# A nanobody against a DUF1364 family protein

The target is a DUF1364 family protein: MMLKAPVYRSSRWLAAVRSLECCVMCGRYGVQAAHRNEGKGMARKVDDCLTAALCPDCHREIDNGHGLTREERRQRMDAAIIETIAQLARRGLIRVE

The starting nanobody, numbered sequentially along its chain: QLQLVETGGGLVKPGGSLRLSCVVSGFNLMFFFLAWVRQAPGKELEWVSSIDGVTGKTYYEDSVKGRFTISTDNAKNTLYLQMSSLKPEDTAVYYCARSPTNNVRNFGALDHWGQGTQVTVSS

The two are predicted to dock like this:
């Protein structure tokens, strides 16, 4: 029986995401580290590396927005996470050893 | 400071082609629905085409299908409308606009607009 993979936790990763300053979606100053919601509600925590730098308004729209389908919200969150990781790497906030 | 700026309009003969550009700044267009909307003289606004910046899925008004192609270049933060087989009835001011949702045919959902570029199709 295979064990469940451990969840990645890093306060340093989350702080780096917040330090990006501007929302990857709308460009507004002031961001939260918004976790990917897929997999929540099963007593499962989402990896800290699966976070996007989003302002509160964009974060709320992705979580609960009525103007987007669930699939559209998922697609936007995943694209925002990818862009956040790219920005972290470009700024040297994450590196390969 | 959000800005959308259309260019590429002009005078062209029927059957000709033009490419409109909409350069955006202050936001990343890949996270939004983008639309082209036009207004002919004395007429109401008309939705022409839209694209989901995330997925690349495109939508067209029936009268422009097969003649117009909407696209984006994310590296340049630019939206395009390639127009071909132009007709006199395509004469209008063309606006680019954005929406956070696919409700782009409701013009109240388009929260930011460009200034427009004039397209004139005339012999």
């Amino acid at each position: 029986m295979m064990l469940k993979a451990p969840v990645y936790r890093s306060s340093r990763w989350l702080a780096a995401v917040r330090s990006l300053e501007c929302c990857v979606m709308c460009g507004r100053y002031g961001v939260q580290a918004a976790h990917r919601n897929e997999g929540k509600g099963m007593a499962r925590k989402v990896d800290d590396c699966l976070t996007a730098a989003l302002c509160p308004d964009c974060h709320r729209e992705i979580d609960n927005g009525h103007g987007l389908t669930r699939e559209e919200r998922r697609q936007r969150m995943d694209a925002a996470i990818i862009e956040t990781i790219a920005q972290l790497a470009r700024r040297g906030l994450i590196r390969v050893e | 400071q959000l800005q959308l700026v259309e260019t590429g309009g002009g005078l062209v003969k029927p059957g000709g082609s033009l490419r409109l550009s909409c350069v955006v700044s202050g936001f990343n267009l890949m996270f939004f629905f983008l639309a082209w909307v036009r207004q002919a003289p004395g007429k109401e606004l008309e939705w022409v085409s839209s694209i989901d910046g995330v997925t690349g899925k495109t939508y067209y008004e029936d009268s422009v299908k097969g003649r117009f192609t909407i696209s984006t270049d994310n590296a340049k933060n630019t939206l395009y409308l390639q127009m071909s087989s132009l007709k006199p009835e395509d004469t209008a001011v063309y606006y680019c606009a954005r929406s956070p949702t696919n409700n782009v045919r409701n013009f109240g959902a388009l929260d930011h607009w460009g200034q427009g570029t004039q397209v004139t199709v005339s012999s």

Every structure and every effect on binding described here is computed rather than measured.

## CDR1 and neighbouring CDR2

Step 1 places F33R in the starting design, our first reference, and shifts predicted binding unfavorably. F33, in the binder's CDR1, rests against target R76, and the arginine variant has no reliable modelled pose. A ring is a good partner for a guanidinium group, whereas a second positive charge would plausibly be repelled. F33 stays.

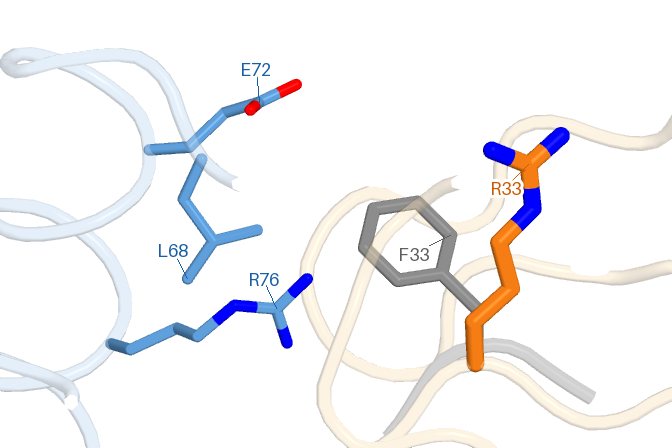
F33R near target L68, E72 and R76, with the old side chain gray, the new one orange and target residues blue. Only one of the repeated predictions is pictured each time, with dashes for its possible hydrogen bonds; the text counts only contacts that most of the models share.

Step 2 is G26P, also in CDR1, and in the calculation it outperforms the reference. The glycine only grazes target C26, and the proline brushes both C26 and G27. With so little contact, the benefit may come from proline restricting a flexible backbone. G26P is carried forward.

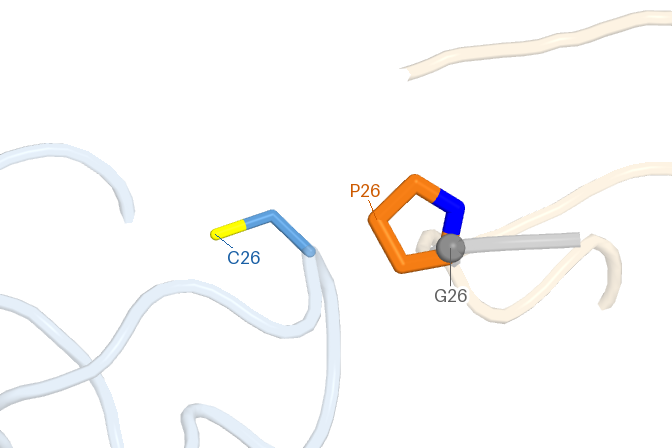
G26P beside target C26.

Step 3 builds N28F from this new reference and gives a much weaker predicted binder. N28, in CDR1, makes a main-chain hydrogen bond with the backbone of target M25. The phenylalanine variant cannot be placed with confidence, perhaps because a bulky ring fits poorly where the two backbones meet. N28 is kept.

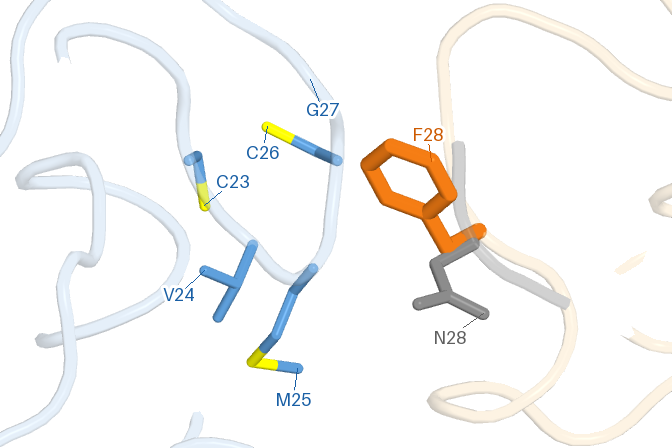
N28F alongside target residues C23 to G27.

Step 4 combines F33Y and V54I, and the calculations indicate that the pair is roughly neutral toward complex formation. Binder position 33 trades its packing on target R76 for a hydrogen bond to target E72, a natural partner for a tyrosine hydroxyl. In CDR2, V54 lies against target Q75 and R76, while isoleucine keeps only R76. The effects could be small or could cancel, and neither mutation is retained.

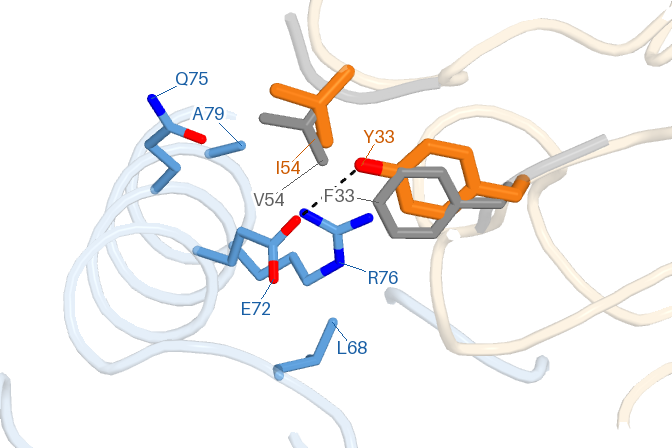
F33Y and V54I with target L68, E72, Q75, R76 and A79.

In step 5, N28Q comes out below the reference for predicted binding. The backbone bond to target M25 survives, and binder F27 even gains one to target C26, so the contacts do not explain the loss. Since both larger replacements fare worse, the position may prefer the compact asparagine, which stays.

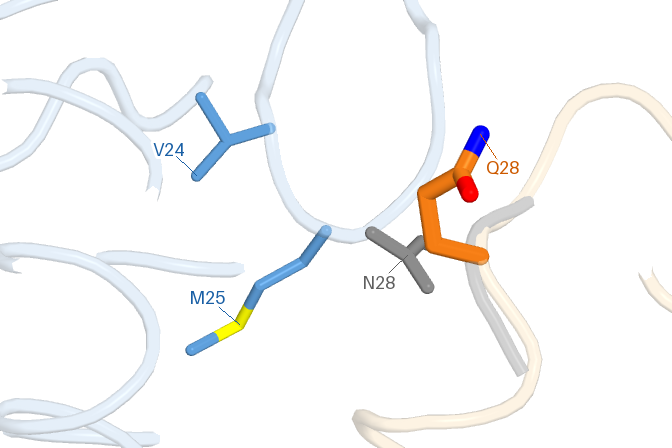
N28Q next to target V24 and M25.

Step 6 puts F27V into the reference and moves modelled binding in the unfavorable direction. The CDR1 phenylalanine leans on target C26. Valine touches both M25 and C26, but binder N28 loses its backbone bond to target M25. I suspect that the smaller, branched side chain lets the loop settle differently, at the expense of that pairing. F27 remains.

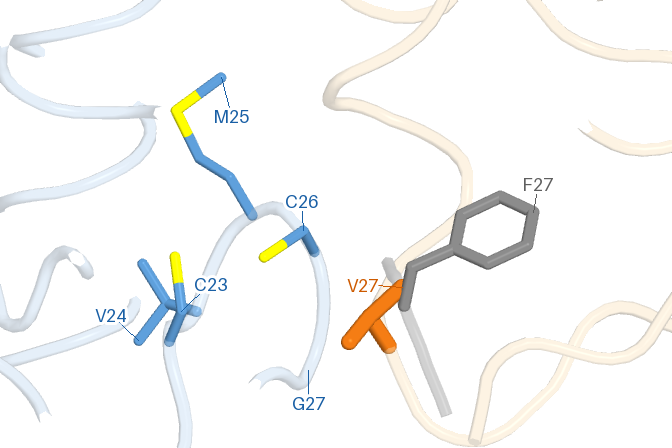
F27V with target residues C23 to G27, the old binder superimposed on the new pose.

## CDR3 and the CDR1 aromatics

Step 7 is P100N, in CDR3, and its computed binding about matches the reference. Proline and asparagine alike make only glancing contact with target L68, and the amide picks up no hydrogen bond to the target. The reference keeps P100.

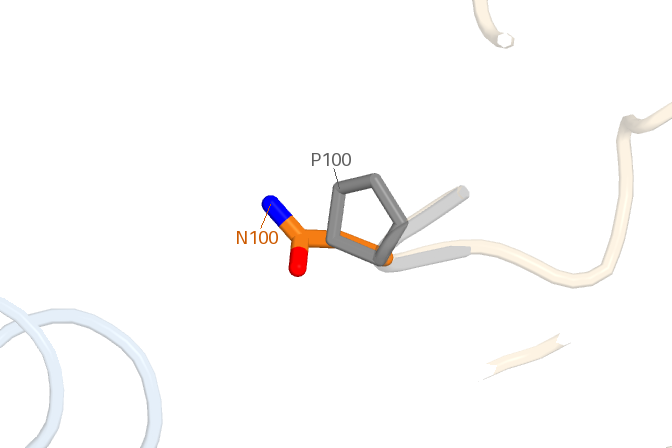
P100N, with no target residue close enough to be drawn.

Step 8 makes the F32N variant, which is expected to bind far more weakly. F32, in CDR1, only skims target M25, yet the asparagine variant has no dependable pose. That light contact hardly accounts for so large an effect. The ring may also support the shape of its own loop, which a small polar group would do poorly. F32N is dropped.

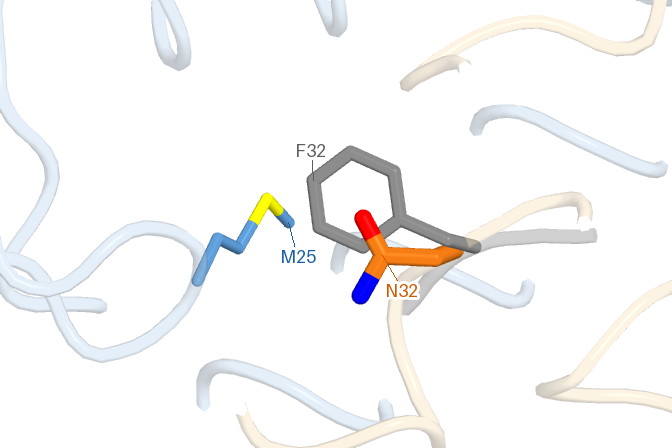
F32N near target M25.

Step 9 pairs F31M with V54E, and the calculations indicate that this strongly disfavors complex formation. In the reference, F31 of CDR1 nestles among target V24, M25, A79 and A80, while binder V54 covers target Q75 and R76. The variant yields no trustworthy pose. Removing a ring from a hydrophobic patch and putting a charge in place of a packed valine could each be costly, but this step cannot separate them. Both are discarded.

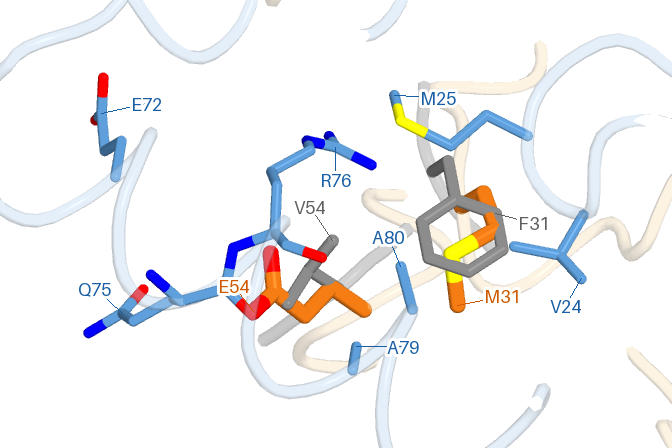
F31M and V54E with target V24, M25, E72, Q75, R76, A79 and A80.

## Along the target's helices

In step 10, P100R ranks above the reference for predicted binding. Where the proline scarcely reaches target L68, the long arginine extends from CDR3 to lie against target E61, on a helix. The modelled contact is packing rather than a defined salt bridge, though the opposite charges probably help. R100 joins the reference.

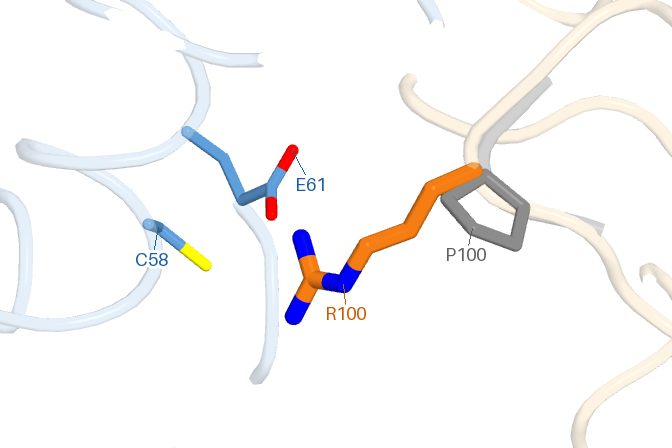
P100R with target C58 and E61.

Step 11 introduces V54L, which shifts predicted binding favorably. The CDR2 leucine has the same partners as valine, target Q75 and R76, whose side chains both offer aliphatic stems to pack against. Its extra reach probably gives a snugger fit on that helix. Isoleucine, which is the same size, was seen only alongside F33Y, so the two cannot be compared cleanly. L54 is carried forward.

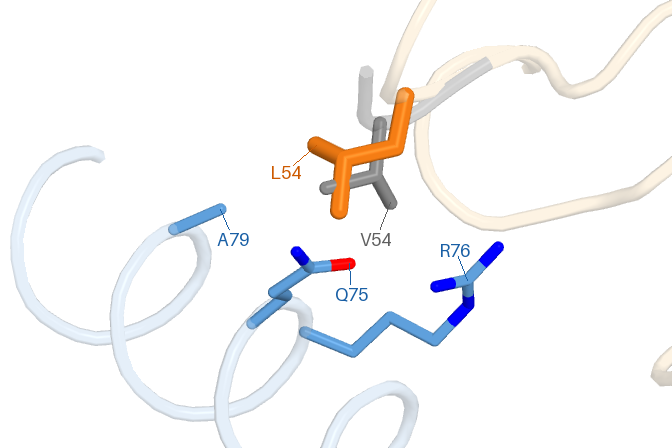
V54L beside target Q75, R76 and A79.

Step 12 builds R100E from the updated reference, and it is the weaker binder in the model. The arginine's contact with target E61 gives way to two carboxylates close together. Taken with the neutral result for asparagine, this suggests that charge matters at binder position 100, with positive preferred and negative penalized. R100 stays.

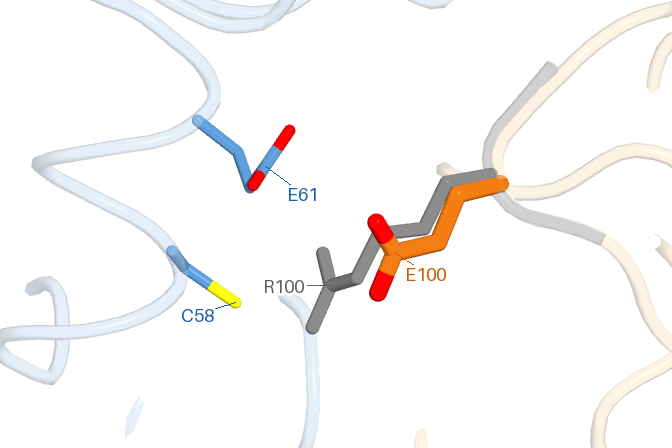
R100E with target C58 and E61.

## In and around CDR1

Step 13 is L34M, and by calculation it stands about level with the reference. Neither leucine nor methionine at this CDR1 position keeps a steady contact with the target, so a conservative hydrophobic swap has little to change directly. The mutation is not adopted at this step.

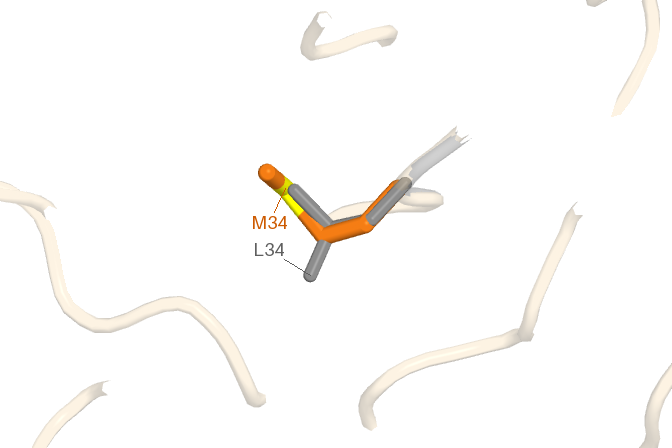
L34M, with no target residue near enough to show.

Step 14 tests F31M alone, and the calculations find it strongly unfavorable for complex formation. Methionine holds on to target M25 and A79 but gives up V24 and A80. Elsewhere, binder F32 settles on target M25, binder F33 meets target L68, and binder D52 comes close to the similarly charged target E72. A flexible chain apparently cannot fill the patch as the ring does. This mutation could have been enough to cause the loss in step 9, which leaves the effect of V54E unknown. F31 is kept.

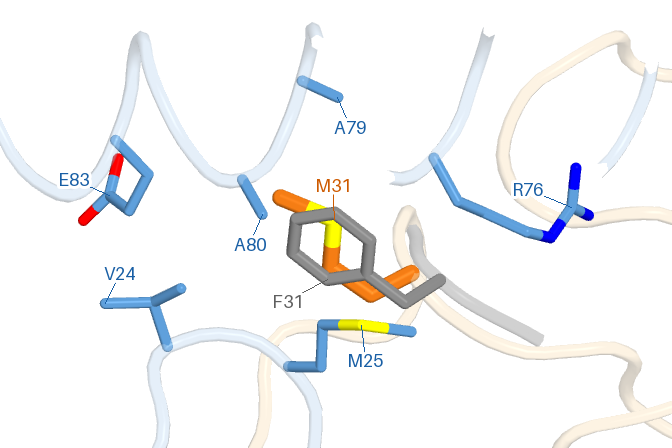
F31M among target V24, M25, R76, A79, A80 and E83.

In step 15, F31L falls far below the reference for predicted binding. Of the ring's partners, leucine retains only target M25, and the same new contacts appear at binder F32, F33 and D52. Hydrophobicity alone therefore seems insufficient. The likely requirement is a broad ring that spans from the target's V24–M25 loop to its helix at A79 and A80. The reference is unchanged.

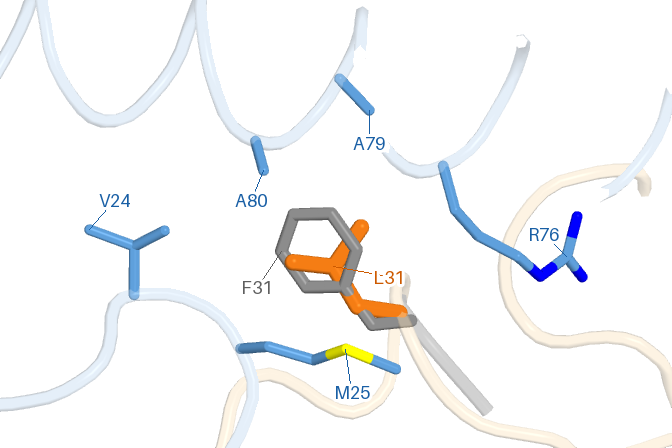
F31L among target V24, M25, R76, A79 and A80.

Step 16 places L34M and the CDR3 mutation F107L in the reference together, and modelled binding shifts favorably. Neither position has a lasting target contact before or after. Elsewhere, binder F31 gains packing on target R76, F32 on target M25 and F33 on target L68, while binder R100 loses its contact with target E61. The effect looks indirect, perhaps a repacking within the nanobody that adjusts its loops. L34M alone was about neutral, which points to F107L or to the combination, but F107L is never tested by itself. Both are carried forward.

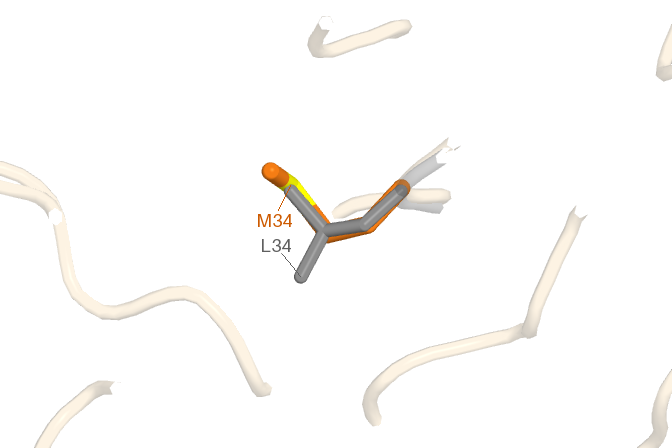
L34M in the double mutant, with no target residue close enough to be drawn.

## The whole interface

The best design carries G26P, L34M, V54L, P100R and F107L. It is predicted to bind far better than the starting nanobody, and its interface is modelled with confidence.

Its sequence is: QLQLVETGGGLVKPGGSLRLSCVVSPFNLMFFFMAWVRQAPGKELEWVSSIDGLTGKTYYEDSVKGRFTISTDNAKNTLYLQMSSLKPEDTAVYYCARSRTNNVRNLGALDHWGQGTQVTVSS

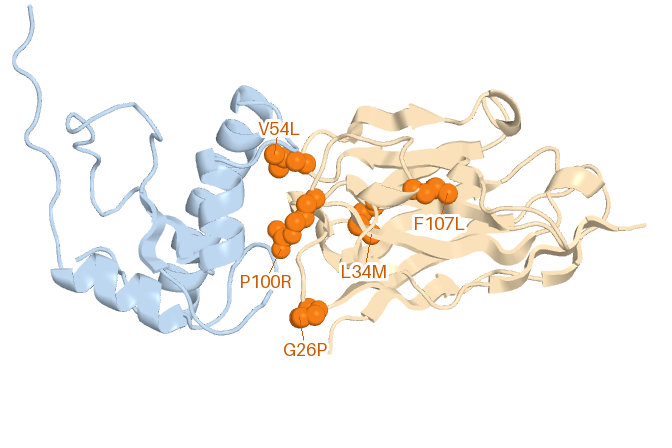
The final complex, with the target pale blue, the binder pale orange and side chains that differ from the start as orange spheres.

The predictions favor a binder anchored by phenylalanine at position 31, lying across target V24, M25, R76, A79 and A80, with a backbone hydrogen bond to R76. Around it, CDR1 does best with proline at 26 against target G27, phenylalanines at 27 and 32 along target M25 and C26, and asparagine at 28 pairing its backbone with target M25. Position 33 suits an aromatic ring, which finishes against target L68.

In CDR2, the models favor leucine at 54 against target Q75 and R76. Binder D52 keeps its salt bridge to target R76 despite lying near target E72. In CDR3, T101 rests on target G67, while N102 hydrogen-bonds to target G67 and E72 and packs against L68. D52, T101 and N102 are never varied, so their importance is inferred from contacts alone. Arginine is the preferred residue tried at binder position 100, although its contact with target E61 does not persist in the final model. Away from the contact surface, the binder benefits from M34 and L107 together.

The predictions argue against replacing binder F27 or F31 with an aliphatic side chain, enlarging N28, making position 32 small and polar, or bringing like charges together, as with arginine at 33 near target R76 or glutamate at 100 near target E61.